# Side-chain replacements in a minibinder against glutaredoxin 2

The binder covers a surface of glutaredoxin 2 from Actinomycetes that spans parts of two helices, a strand and the neighboring loops, and mixes nonpolar with charged side chains.

Target sequence: MKATLGITLIGRQGCHLCEEAQNILAGVIARFAAENPLIEYVIDDVDVDSDLELRDKYSDEVPVLLINGQQVAFLKFDADRIYSRLGDFAKN

Starting 90-residue binder: MERELRRLREIERFFRLVRRIVGNPERARRMTLEQLEDLFDMLEDMIREIRELMRRLPSKRRRLRRLRRRIERVKRRVARMIREKRRREQ

Here is the predicted structure of the unmutated complex.
């Protein structure tokens, strides 16, 4: 059985922190996938302004990163920490 | 010089956002221990960046020192929130 990582980035257009987070996340995913080739990925980019309930919950906290539905990072992303958390979720 | 000033403005913007989140009781109550620990680390990173900027922008050293002290104050508040949440969860 292969591990599957559901990766959701919640952000907003024109958001400086969100653009930085997207760049960091892209690099981390590429690095992690290269070192863990048997893992399946489902990657979602979500606009926080697309839904009133998302706006209510996340609007002042974007960017938000969820892995398998669990929030693991918000505001500023740390590449090494996210890499470590991807590893944690892949073991399950 | 322009790069360093841009970095200072980015730190100021980010600190205002963090202060607004921490200063809102409803949002602060909803934060998990993990989120609070992340905020603490972010505040420490800001302080480290300010110390570096103080060396590169000597003309701004007094402004940077005041900003650092404000960030340290919010960091102490977050530390208290972490201790309180750990106590409640034991």
């Amino acid at each position: 059985m292969k591990a599957t990582l559901g990766i959701t980035l919640i952000g907003r257009q024109g958001c400086h922190l969100c653009e930085e987070a997207q760049n960091i996340l892209a690099g981390v995913i590429a690095r992690f996938a290269a070192e863990n080739p048997l893992i399946e990925y489902v990657i979602d980019d979500v606009d926080v302004d697309s839904d009133l309930e998302l706006r209510d919950k996340y609007s002042d906290e974007v960017p938000v990163l969820l892995i398998n539905g669990q929030q693991v990072a918000f505001l500023k992303f740390d590449a090494d920490r996210i890499y470590s958390r991807l590893g944690d979720f892949a073991k399950n | 010089m322009e790069r360093e000033l841009r970095r200072l403005r980015e730190i100021e913007r980010f600190f205002r956002l963090v202060r607004r989140i921490v200063g809102n009781p409803e949002r602060a109550r909803r934060m998990t221990l993990e989120q609070l620990e992340d905020l603490f680390d972010m505040l420490e990173d800001m302080i480290r960046e300010i110390r570096e900027l103080m060396r590169r922008l000597p003309s701004k050293r007094r402004r940077l020192r005041r900003l650092r002290r404000r960030i340290e104050r919010v960091k102490r508040r977050v530390a208290r929130m972490i201790r309180e949440k750990r106590r409640r969860e034991q």

All structures and effects reported here come from a computational model and remain unverified by measurement. Each mutant is compared with the baseline, the best design up to that point. Residues belong to the binder unless labeled as the target's.

## 1. L17I + M42F

The takeaway for L17I + M42F is that predicted binding deteriorates. These replacements in helices 1 and 3 keep both positions hydrophobic. Neither the mutant nor the starting design docks reliably, so contacts cannot explain the difference.

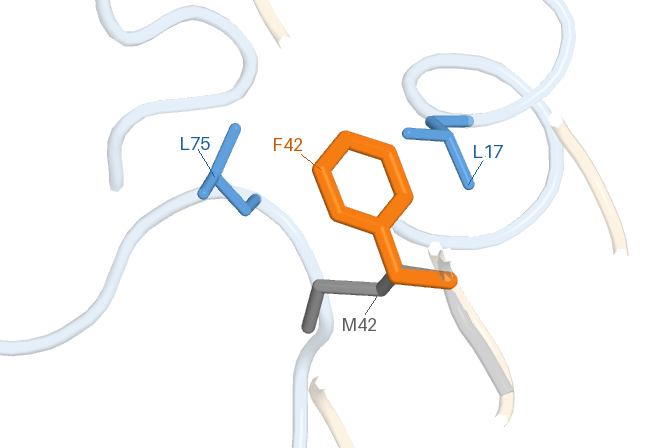
M42F near target L17 and L75, with the old binder superposed on the new pose (old side chain gray, new one orange, target residues blue). These views use one predicted model apiece and draw its polar contacts as dashes; only those that persist from model to model count as bonds in the text.

## 2. E10Y + R13E

If the binder takes on E10Y + R13E, its engagement with the target will likely be greatly enhanced. A defined pose emerges, with Y10 in helix 1 resting against target H16, L17 and E20. E13 touches target C15, H16 and L17 and hydrogen-bonds to the backbone of that histidine. The aromatic ring plausibly helps by covering the target's leucine, although the two replacements are not separated. This mutant becomes the baseline.

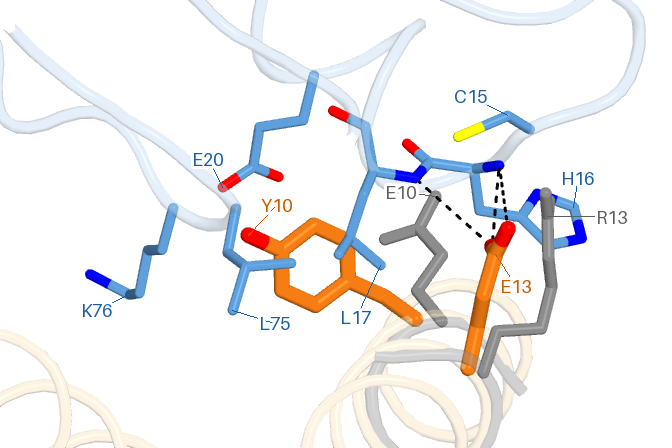
E10Y + R13E beside target C15, H16, L17 and E20, with the old binder superposed on the new pose.

## 3. R9P + M42I

What R9P + M42I does to predicted binding is weaken it sharply. In the baseline, R9 grazes target H16 and M42 lies against target F74 and K76, whereas the mutant has no dependable pose. Proline lacks the backbone NH needed within a helix, so disruption of helix 1 is a reasonable suspicion.

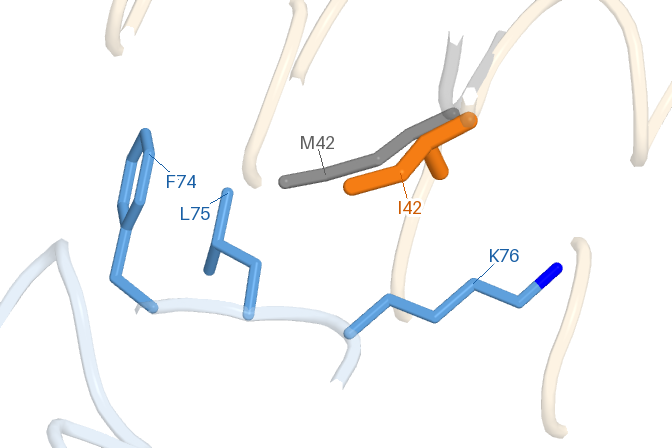
M42I with target F74, L75 and K76.

## 4. F14L + E26G + Q35K + D38Q

F14L + E26G + Q35K + D38Q yields a better predicted binder. L14 keeps the phenylalanine's contacts with target L17 and L75 and adds target K76. In helix 3, K35 stays against target F74 and gains a salt bridge to target E61. Q38 trades the aspartate's bridge to target R81 for packing against that residue and target F74, plus a hydrogen bond to the target V72 backbone. Position 26 remains off the interface.

Elsewhere, E34 and E49 form bridges to target R85 and K76, respectively. R20 loses its bridge to target D60, and Y10 and E13 release target H16. The gains seem to outweigh the losses, and all four replacements enter the baseline.

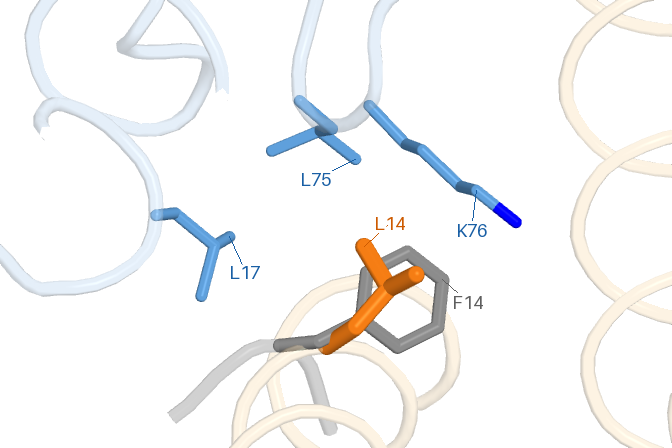
F14L with target L17, L75 and K76.

## 5. R27K + E34K + K35E + E49D

With R27K + E34K + K35E + E49D in place, predicted binding falls steeply. Two charge reversals turn salt bridges into likely repulsions: K34 sits near target R85, and E35 near target E61, despite a new hydrogen bond to target Q71. K27 in helix 2 loses the arginine's bridge to target D60, and the shorter D49 no longer reaches target K76.

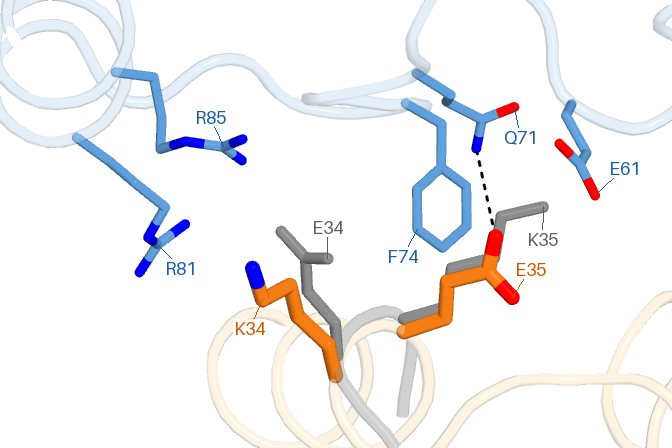
K35E + E34K with target E61, Q71, F74, R81 and R85.

## 6. L14K + R27E + E34R + K35M

The takeaway for L14K + R27E + E34R + K35M is a large drop in expected binding. No reliable pose remains. Judging from the baseline, K14 brings a charge to target L17 and L75, while the other replacements remove the partners of target D60, E61, R81 and R85.

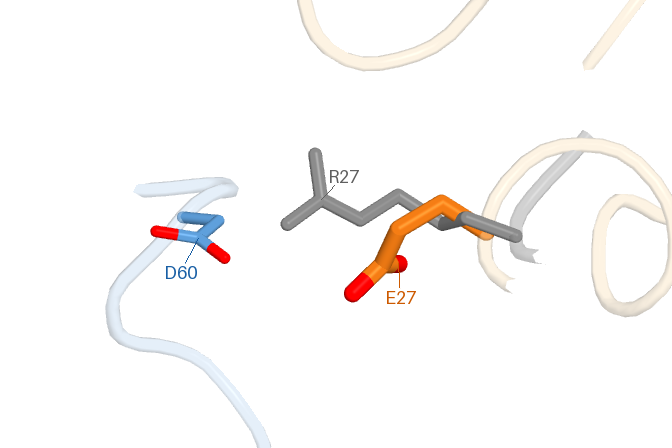
R27E near target D60, superposed on the baseline's pose.

## 7. R7Y + M31F + L39A + E49Y

If the binder adopts R7Y + M31F + L39A + E49Y, its engagement will likely be impaired. Target F74 loses its contact with loop position 31 and is only brushed by the small A39, which suggests poorer burial of its ring, even though I21 now touches it. Y49 cannot keep the bridge to target K76, and position 7 makes no lasting contact in either form.

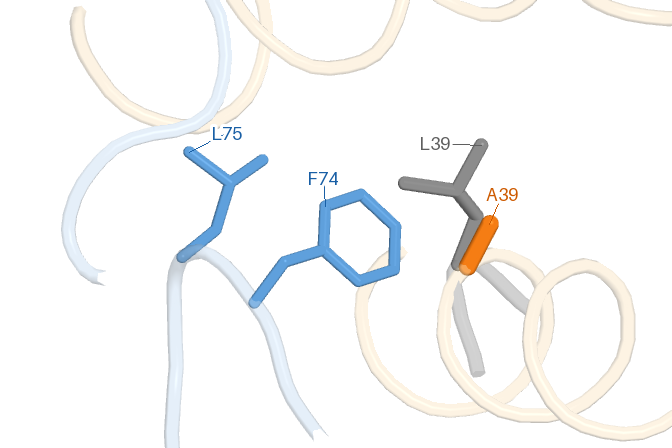
L39A with target F74 and L75.

## 8. V18I + E34R + Q38E + E49M

The modelled effect of V18I + E34R + Q38E + E49M is to weaken binding. R34 replaces two salt bridges with a positive charge near target R85. E38 still touches target F74 but, lacking glutamine's amide donor, loses the hydrogen bond to the target V72 backbone. M49 gives up the bridge to target K76, while I18, like the valine, only skims target L75.

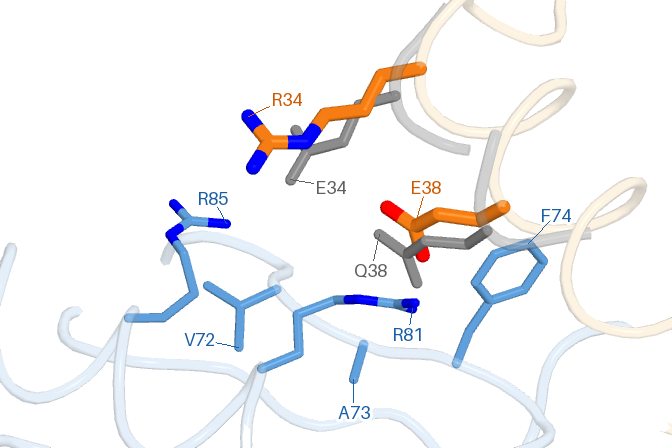
Q38E + E34R with target V72, A73, F74, R81 and R85.

## 9. L14F + R27P + K35W + Q38L

L14F + R27P + K35W + Q38L gives a much worse predicted binder. It fails to dock convincingly. The new side chains cannot reproduce the bridges to target D60 and E61 or the hydrogen bond to target V72, and proline may distort helix 2. Added hydrophobicity apparently does not compensate.

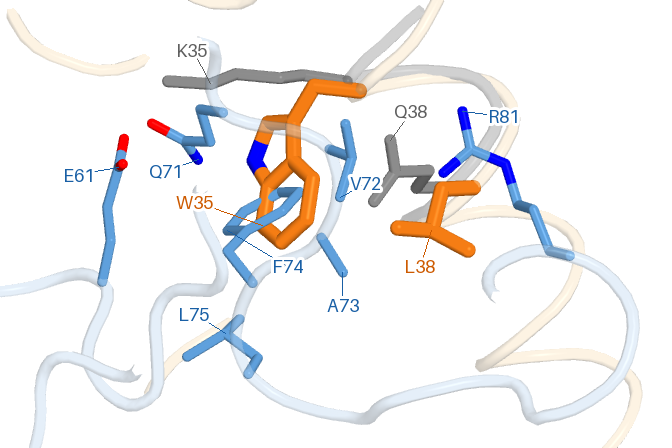
Q38L + K35W near target E61, V72, F74 and R81, superposed on the baseline's pose.

## 10. E13D + L17F + K35A + E49F

With E13D + L17F + K35A + E49F, computed binding falls a long way. The pose becomes uncertain, so any explanation rests on the baseline. There, E13 and binder L17 both touch target L17, a fit that a shorter acid and a bulkier ring may upset. A35 and F49 also remove the charges paired with target E61 and K76.

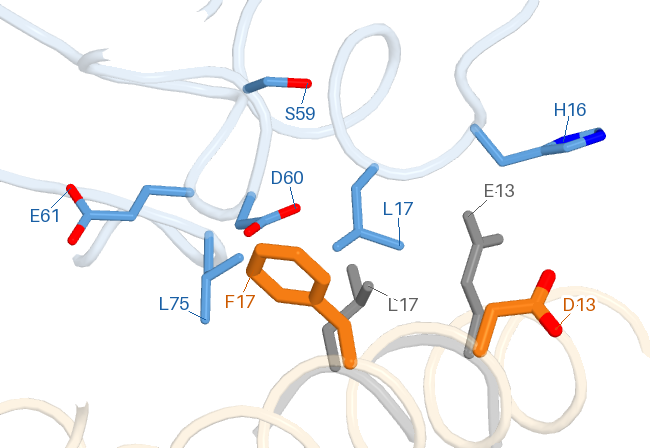
L17F + E13D near target H16, L17 and L75, superposed on the baseline's pose.

## 11. Y10F + I21W + L39V + E49K

The takeaway for Y10F + I21W + L39V + E49K is that predicted binding holds roughly steady. F10 retains target L17 and E20 and adds target K76, suggesting that the ring matters more than the hydroxyl. V39 still meets target F74. W21 turns marginal contacts into packing against target F74 and E61, with a hydrogen bond to the latter. This may offset K49, which puts a like charge near target K76 in place of a bridge. The baseline is unchanged.

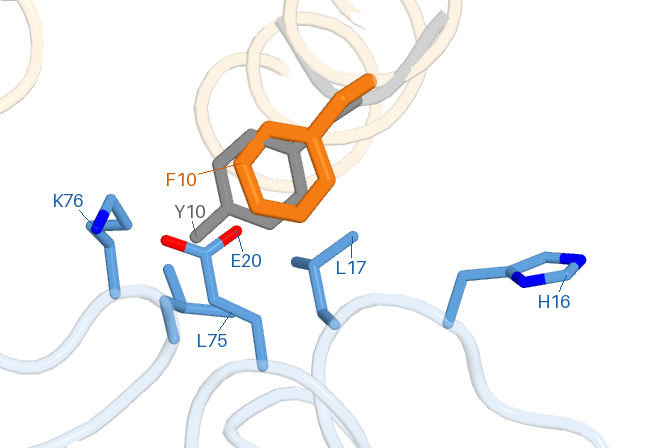
Y10F with target H16, L17, E20, L75 and K76.

## 12. R7F + Y10F + M31G + L39V

If the binder carries R7F + Y10F + M31G + L39V, its engagement will likely be reduced. F10 and V39 preserve their predecessors' contacts, F10 adds target H16, and F7 stays clear of the target. G31 has no side chain to cover target F74, and Q38 loses its hydrogen bond to target V72. These losses may explain the decline, although mutant 11 tolerates losing the position 31 contact.

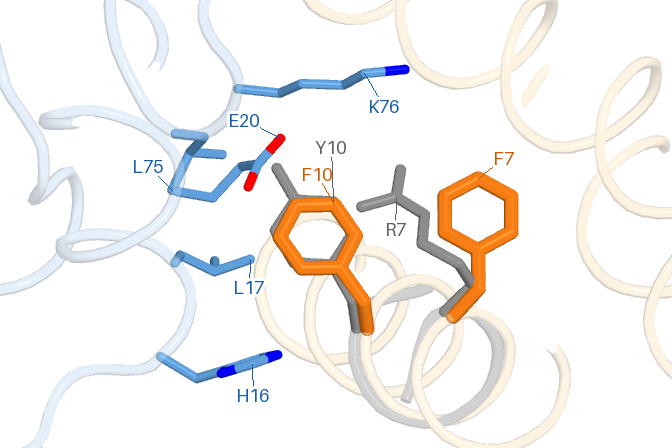
Y10F + R7F with target H16, L17, E20, L75 and K76.

## 13. E13R + K35Q + Q38Y + L39A

What E13R + K35Q + Q38Y + L39A is expected to do is weaken binding. R13 leaves target L17, Q35 exchanges the bridge to target E61 for a hydrogen bond to target Q71, and A39 scarcely reaches target F74. Y38 lies against target A73, F74 and R81 and bonds to the backbone of target K76 instead of V72, seemingly too little to cover the losses.

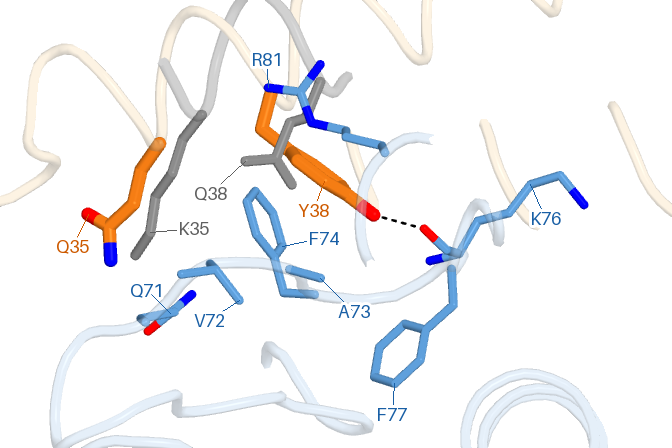
Q38Y + K35Q with target Q71, V72, A73, F74, K76 and R81.

## 14. Y10E + Q38S

Y10E + Q38S makes a far worse binder in the prediction. E10 abandons target L17 and E20, plausibly because a carboxylate suits neither a leucine nor another acid. The short S38 loses the hydrogen bond to target V72 and only grazes target F74 and R81. The bridges from D45 and E49 to target K76 also disappear.

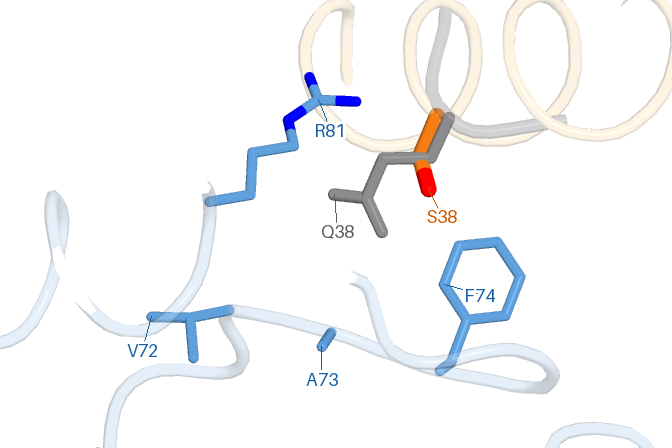
Q38S with target V72, A73, F74 and R81.

## 15. E13K + L17F + V18I + E49F

With E13K + L17F + V18I + E49F in place, modelled binding drops markedly. K13 hydrogen-bonds to target H16 but leaves target L17, while F17 keeps target L17 and loses target L75. I18 remains marginal, and F49 forfeits the bridge to target K76. Poorer coverage of the target's two leucines may contribute, though these modest changes do not fully explain so large a drop.

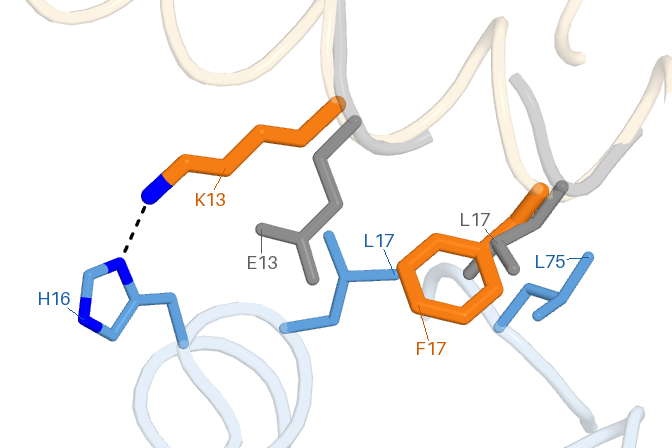
L17F + E13K with target H16, L17 and L75.

## 16. Y10E + L39R

The takeaway for Y10E + L39R is that predicted binding deteriorates severely. The model finds no trustworthy pose. Both replacements put a charge where the baseline has nonpolar packing, against target L17 and F74 respectively, and burying those charges is probably costly.

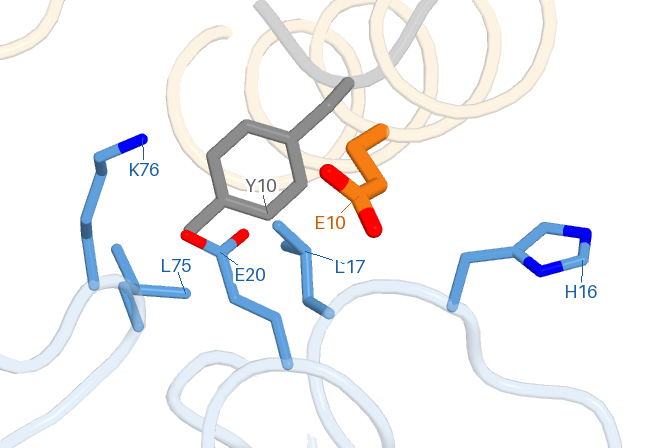
Y10E with target H16, L17, E20, L75 and K76.

## 17. M42I + D45A + V74A + I82V

If the binder takes on M42I + D45A + V74A + I82V, its engagement will likely be enhanced. I42 keeps only target K76 from the methionine's contacts with target F74, L75 and K76. A45 gives up a bridge to target K76 but also removes an acid close to target D78. Binder A74 and V82, in helix 4, are off the interface.

Relief of repulsion may help, but the contacts explain the gain poorly, since E49 also loses its bridge to target K76 and R7 now lies near that like charge. The result does suggest that proline is the main liability in mutant 3, which shares M42I. All four replacements join the baseline.

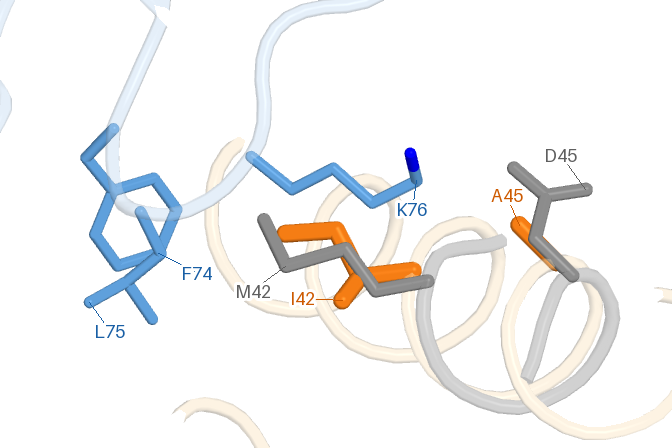
M42I + D45A with target F74, L75 and K76.

## 18. Y10F + R27Q + Q38K + I42T

The predicted effect of Y10F + R27Q + Q38K + I42T is to weaken binding greatly. No well-defined pose survives. Q27 lacks the charge that bridges target D60 and E61, K38 replaces the amide bonded to target V72, and T42 offers target K76 less nonpolar surface. F10 keeps its packing in mutants 11 and 12, making it a less likely cause.

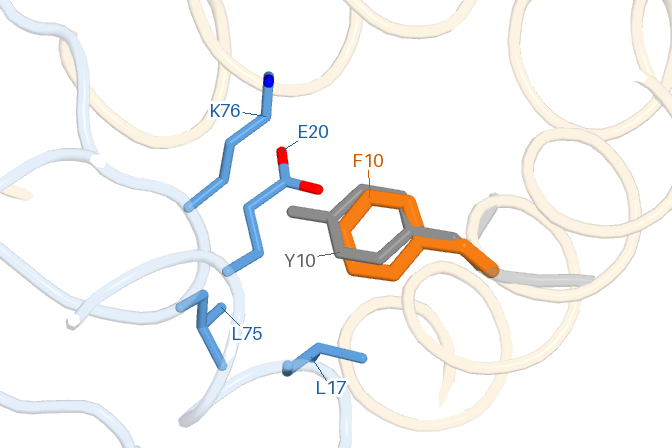
Y10F near target L17, E20, L75 and K76, superposed on the baseline's pose.

## The best design and the target's preferences

Mutant 17 is the best design overall, with a confidently modelled interface and far better predicted binding than the start. It combines the replacements of mutants 2, 4 and 17.

Final sequence: MERELRRLRYIEELFRLVRRIVGNPGRARRMTLEKLEQLFDILEAMIREIRELMRRLPSKRRRLRRLRRRIERAKRRVARMVREKRRREQ

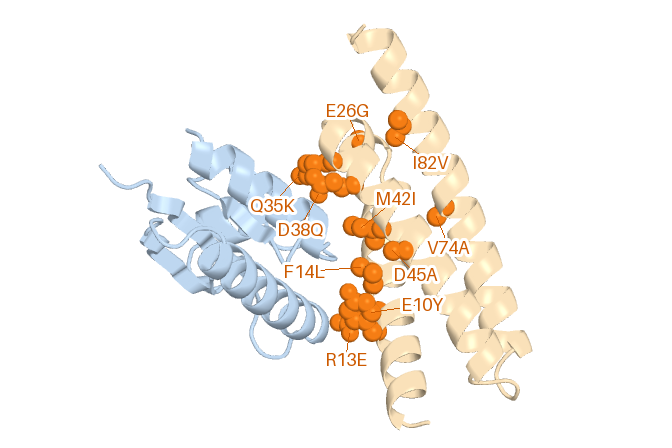
The final complex, with the target pale blue, the binder pale orange and side chains that differ from the start as orange spheres.

Because every mutant carries several replacements, preferences at single positions are inferences. The predictions favor covering two nonpolar patches. At target L17 and L75, that means an aromatic ring at binder position 10, glutamate at 13 and leucines at 14 and 17. At target F74, it means methionine at 31, an aliphatic side chain larger than alanine at 39, and glutamine at 38, which also bonds to the target V72 backbone. Isoleucine at 42 rests against target K76.

Around these patches, the predictions favor complementary charges: R27 and K35 for target D60 and E61, and E34 for target R85. The final model also pairs R7 with target E20 and D41 with target R81, whereas bridges to target K76 appear dispensable. The changes to avoid, on this computed evidence, are charge reversals at 27, 34 and 35, charges at 10, 14 and 39, very small side chains over target F74, and prolines within helices.